The target is an SgcJ/EcaC family oxidoreductase from Pseudonocardia sp.

Target sequence: MTHPRAAKDADVDEIRRIVADIETGFNTKDGELTVRHFAEDGWSIGVTGVRVAGREALLDAHRTALAGPLRDQYARYRVGEIAFLRPDVAIAQKYAFATDPQGRPIELDHTMIALYVLVKDGGRWQVAARQNTMAPR

Starting nanobody, numbered sequentially along the chain: QVKLEESGGGLVQAGRSLRLSCAASEHLNNFLLVGWFRQAPGKERESVAVIDLYFGAISYADSVKGRFTISRDNAKKTLYLQMNSLKPEDTAVYYCAALEVGKNGKYSWGQGTQVTVSS

A model of the two together, with the target as the first chain:
């Protein structure tokens, strides 16, 4: 990166709310909420390299997982660094920690890390891309 | 069209083991989900063990936890189900299933393999 990054309080708050909505969607098994803030043509790469392109395909993938293999899994998210590459382009780190349904931590042999690329369009931040990584401990 | 072909079923005495295999016509990393489902006579098809390849999660039906293990060999495009400590209530037709991106939850299915567990 060759530019100074700039952050605004309102932009940071909106990006944190986007991640909070995804956390809420995950924990309440609300697939629509987990993809609400994705751009229509946004995409995400899963932990094994599967690329899911488009908000509708992401909705399908999230609903399927939340009704199946993730139906009894819960998490707490922590937003790490948020860096503004341009006034309308941001990257954000997110860490996910497994919990029980009451939010109490569960120890796993890995951590989940995501990199979000966000773009502000029409006054609203959206997730343009997400890369997920399962990092072993 | 994705093609899935199960094998390894049969008649087995309670307490014994079987290993099911499912050969896929394409690489398993092309799927959101791969898994094993079963249907006993007079019952609806139910999930047994599923790998979500997007999130990296594995899920088992409560009735098989600790006894069944799902695994895969990407080089062979093959999904496995190791079934230990089999019980008569595990008797069913077992189906391999895969979910492609953008199919609105619609699985591709194999033809099924019969597992019969005798007392």

Every structure and outcome here comes from computational prediction, and none is measured.

The binder's L33, in CDR1, only grazes target T64 and P69. If L33D were made, would you expect a stronger or weaker binder? Far weaker, by prediction. The variant finds no reliable placement on the target, perhaps because a short, charged side chain is costly to bury at this edge.

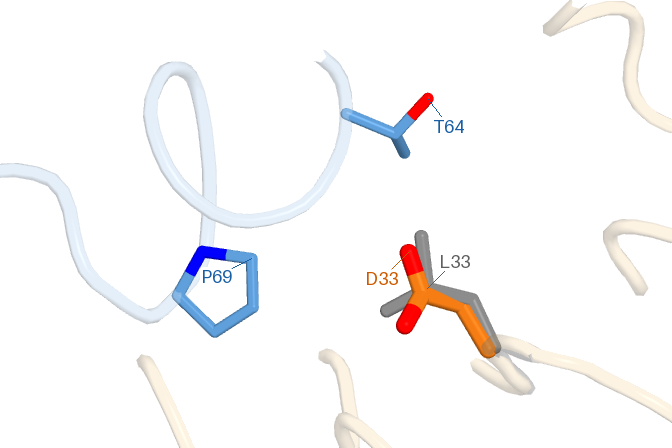
L33D near target T64 and P69, with the variant laid onto the parent's pose; in close-ups, old side chains are gray, new ones orange and target residues blue. Throughout, dashed lines are the polar contacts of just the one model drawn; the text counts only contacts that most of the models share.

F55, in CDR2, rests against target H62, A65 and L70. How would you characterise F55L? Predicted binding improves, and this becomes the parent. Leucine keeps only L70, but binder N29 and L53 now meet target T48, and binder Y54 meets target V50. A smaller hydrophobic side chain may let its neighbours settle closer.

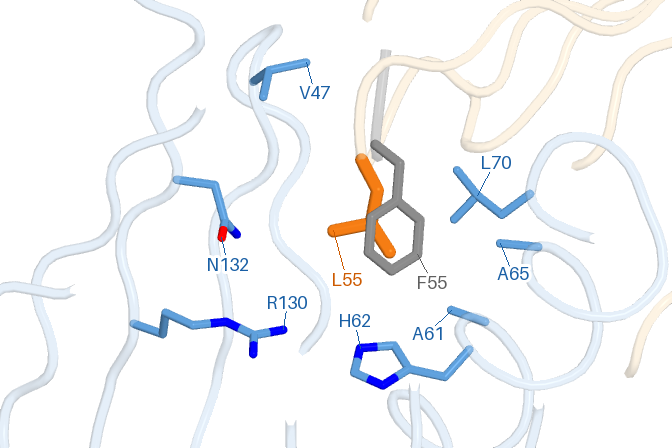
F55L with target H62, A65 and L70.

L32, in CDR1, lies against target V50 and A61. Does the L32I variant bind more tightly than the parent? No, about as tightly in the model, so the parent stays. Isoleucine keeps the same partners, although binder N29 leaves target T48. Either hydrophobic shape seems to serve.

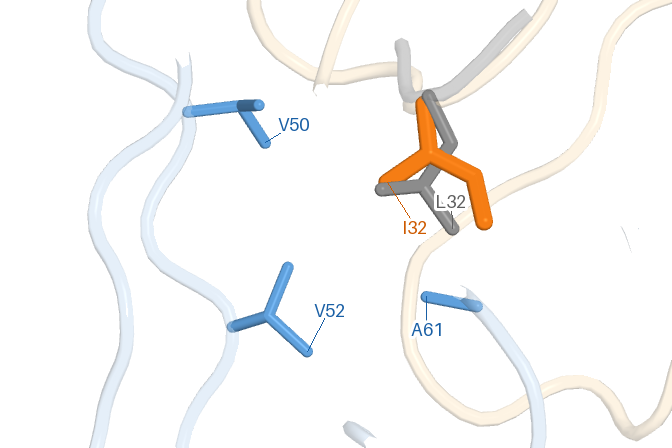
L32I with target V50, V52 and A61.

S59, in CDR2, touches target P69 and hydrogen-bonds to R71. Would swapping the parent for S59W improve our hit? No, it is predicted to be a lateral change, and is not carried forward. Tryptophan lies against both loop residues but gives up the hydrogen bond, while binder Y54 loses target A61. Gains and losses may cancel.

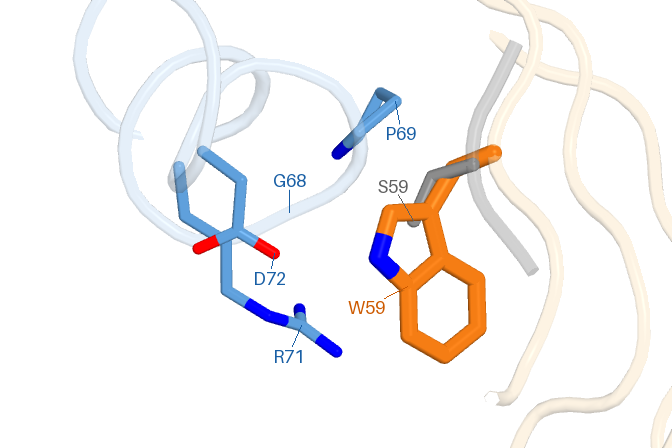
S59W with target P69 and R71.

Y54, in CDR2, sits among target G46, V50, V52 and A61, hydrogen-bonds to S44, H62 and R130, and pairs backbones with V47. Its neighbour L55 touches target L70. Would you keep Y54N with L55Q or drop it? Drop it; predicted binding suffers badly. Q55 still reaches L70, but N54 only brushes the pocket between the target's strands and helix. Losing the ring is the likely cause, though the edits are not separated.

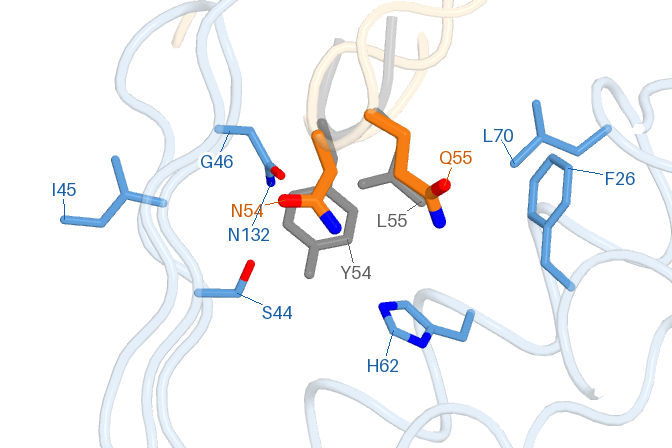
Y54N and L55Q with target S44, G46, H62 and L70.

L55 leans on target L70, and G105, in CDR3, skims target D60. Would L55S with G105T make a stronger or weaker binder? A much weaker one, the model says. S55 retains L70 and T105 presses against D60, but binder N29 loses target T48, and Y54 loses target V50 and A61. Serine may offer too little hydrophobic surface, or threonine may crowd the helix.

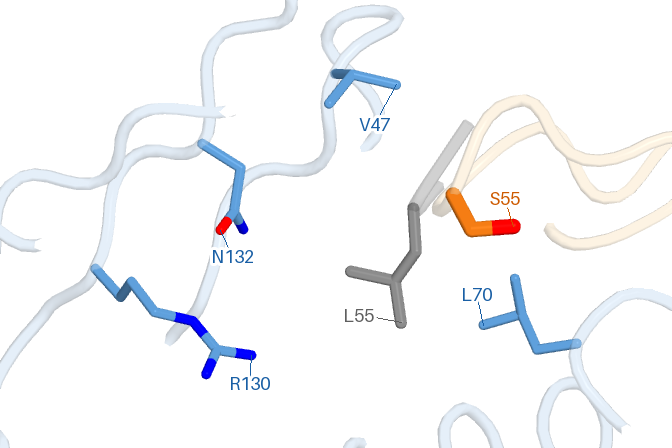
L55S with target V47, L70, R130 and N132.

D52, in CDR2, touches target P69, beside L55's contact with L70. What binding outcome follows from D52M with L55Y? Predicted binding is severely impaired. M52 adds target A65, while Y55 reaches A65 and hydrogen-bonds to H62. Meanwhile binder Y54 loses both H62 and A61, suggesting that the new bulk competes with it for the helix. Neither edit can be blamed alone.

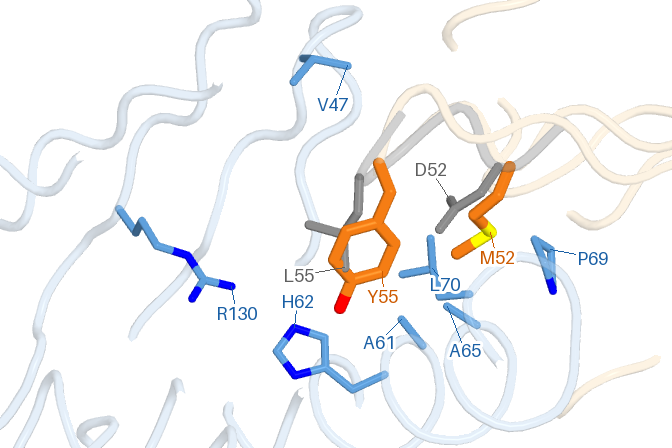
D52M and L55Y with target H62, A65, P69 and L70.

L99, in CDR3, rests on T64 of the target's helix. Does L99Y bind more tightly than the parent? No, less tightly by prediction. The binder takes a different pose, with tyrosine against target P69. The ring may be too large for the space beside T64.

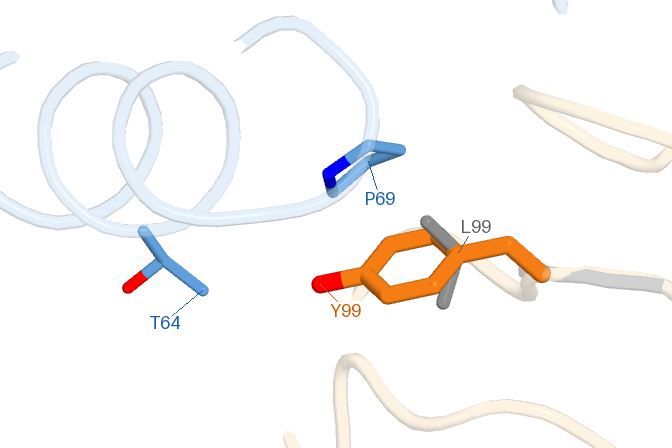
L99Y with target T64 and P69, the old binder laid onto the new pose.

N29, in CDR1, touches target T48, and L99 still touches target T64. Would swapping in N29D with L99G improve our hit? Yes, the model predicts an improvement, and both edits enter the parent. D29 keeps T48 and adds a backbone hydrogen bond to it. G99 has no lasting target contact, and binder L33 leaves target P69. The new bond or reduced crowding could each explain the gain.

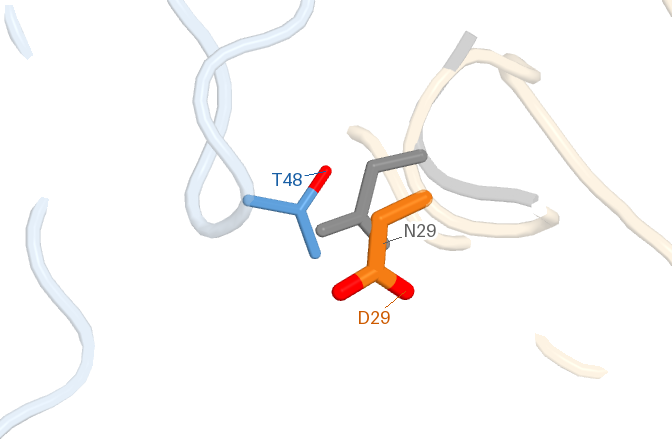
N29D with target T48.

In CDR2, L53 lies against target T48 and makes a backbone hydrogen bond to it, while G56 grazes target V47 and M134. Keep or drop L53I with G56A? Drop it; predicted binding falls sharply. I53 touches T48 without the bond, and A56 still only grazes its neighbours. Binder L33 gains target T64, but L32 and Y54 lose target V50. Either isoleucine's branching or the loss of glycine's flexibility may distort the loop.

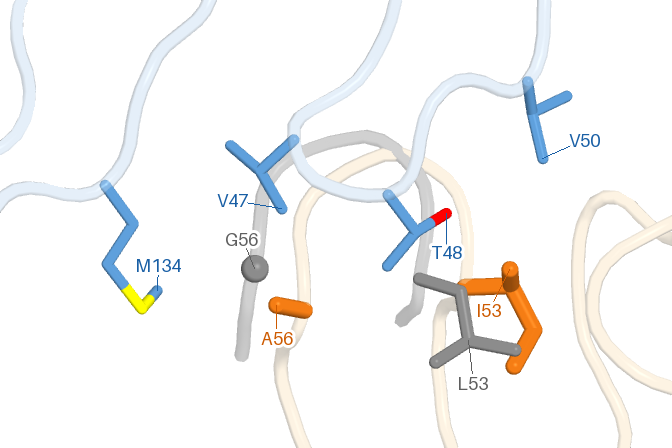
L53I and G56A with target V47, T48, V50 and M134.

G56 has only that faint contact with target V47 and M134. Would G56L on its own be stronger or weaker? Far weaker in the prediction. Leucine does engage both residues, but the pose shifts, parting binder D29 from target T48 and binder L32 from target V50. This position seems to need glycine's small size or backbone freedom.

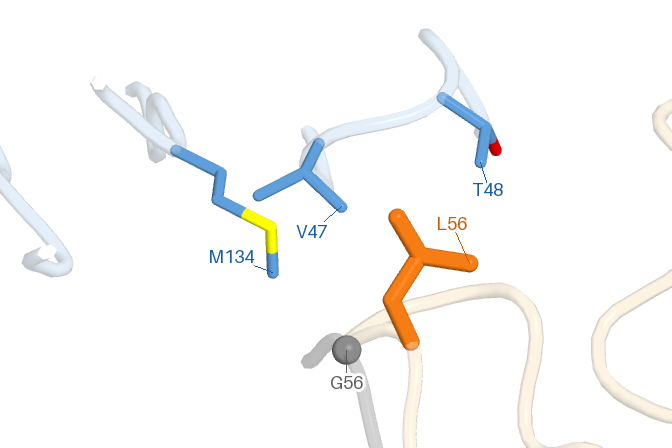
G56L with target V47, T48 and M134.

Y54 fills its pocket, bonded to target S44, H62 and R130, and G105 now makes a backbone hydrogen bond to target D60. How would you characterise Y54Q with G105D? Modelled binding is greatly impaired, with no trustworthy pose. Glutamine probably cannot replace the ring, and aspartate would bring negative charge near D60; either could be responsible.

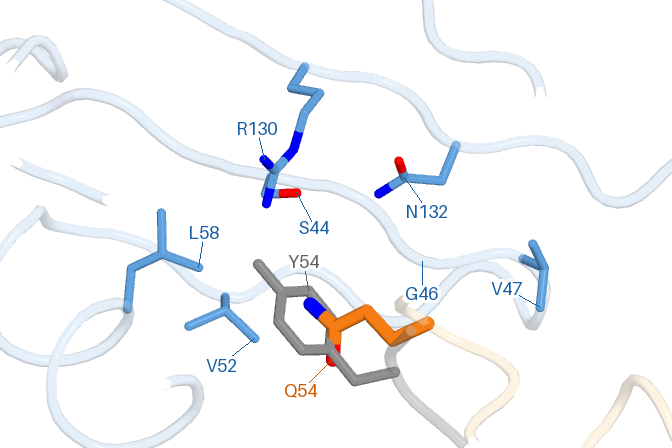
Y54Q with target S44, G46, V47, V52 and R130.

From that same pocket and D60 bond, do Y54L and G105F together bind more tightly than the parent? No, far less tightly, as computed. L54 touches target S44 and V52 and makes a backbone bond to N132, but loses tyrosine's hydrogen bonds. F105 meets target T64 instead of D60. Binder L53 switches its backbone bond from target T48 to V47, and binder N104 releases D60. Hydrophobicity alone seems insufficient at 54, although F105 may share the blame.

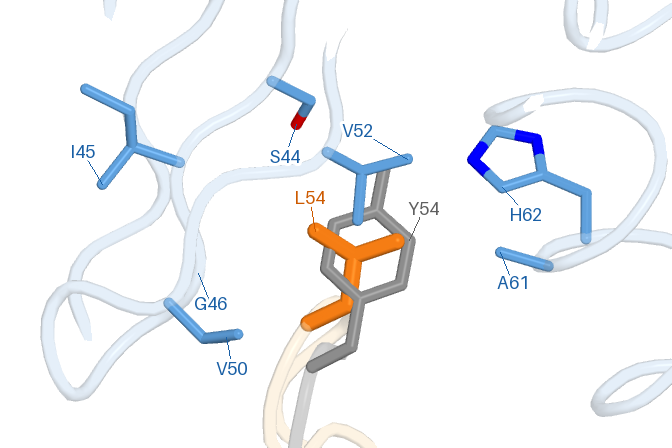
Y54L with target S44, G46, V52 and H62.

L55 touches target L70, while G99 has no regular partner. Would restoring the starting residues, L55F with G99L, improve our hit? No, it is a predicted setback. F55 regains target H62 and A65, and L99 regains T64. However, binder D29 loses its bond to target T48, L32 loses target V50, and Y54 loses target A61. Bulk against the helix may unseat these other contacts.

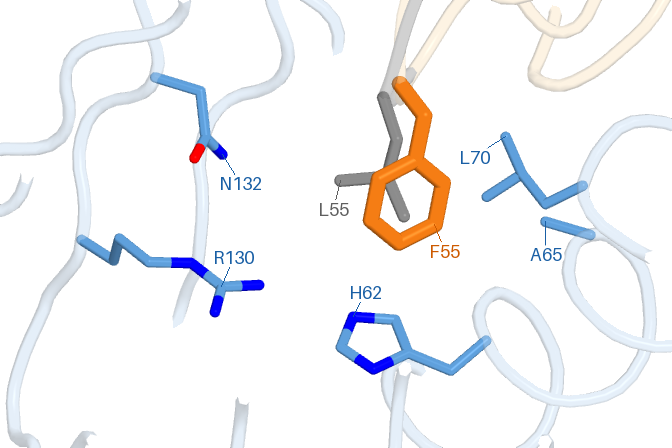
L55F with target H62, A65 and L70.

In CDR1, F31 skims target V50 and L33 skims target T64. Would you keep F31L with L33Q or drop it? Keep it; predicted binding improves. L31 remains marginal, but Q33 settles against T64, and binder D52 gains target A65. Longer than aspartate and uncharged, glutamine may suit this edge, though F31L could also contribute.

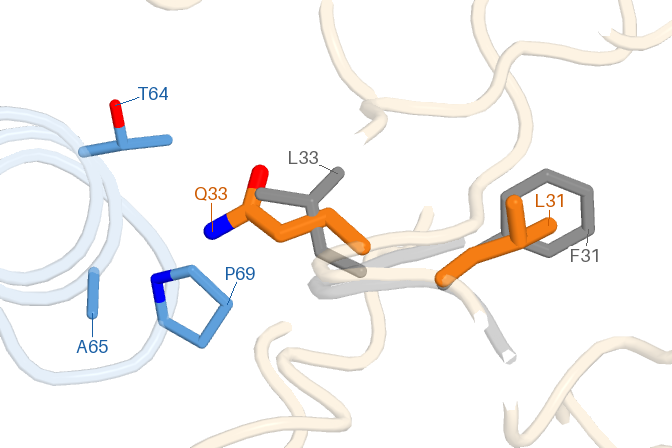
F31L and L33Q with target T64, A65 and P69.

That variant is the best overall, carrying N29D, F31L, L33Q, F55L and L99G. It has a confidently modelled interface and is predicted to bind far better than the start.

Final sequence: QVKLEESGGGLVQAGRSLRLSCAASEHLDNLLQVGWFRQAPGKERESVAVIDLYLGAISYADSVKGRFTISRDNAKKTLYLQMNSLKPEDTAVYYCAAGEVGKNGKYSWGQGTQVTVSS

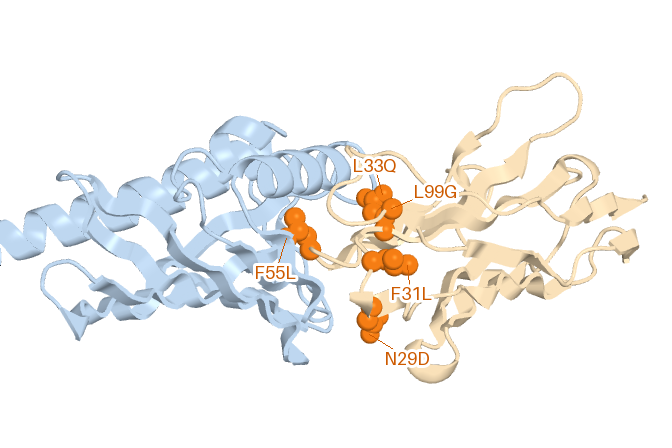
The final complex, with the target pale blue, the binder pale orange and side chains that differ from the start as orange spheres.

What, then, does this target want? The predictions favor a tyrosine at binder position 54, filling the pocket and hydrogen-bonding to target S44, H62 and R130, though its replacements are only tested in pairs. Around it, they favor leucine at 55 against target L70, glycine at 56, and D29 and L53 holding target T48 through backbone bonds.

Along the target's helix, they favor leucine or isoleucine at binder 32 against A61, glutamine at 33 against T64, and the backbones of N104 and G105 bonded to D60. Binder V50, D52, A57 and S59 cover the target's P69 loop, where position 59 tolerates either serine or tryptophan.

They argue against aspartate at 33, aromatic rings at 55 or 99, and a side chain at 56. Added contact tends not to pay when it disturbs Y54 or the hold on target T48.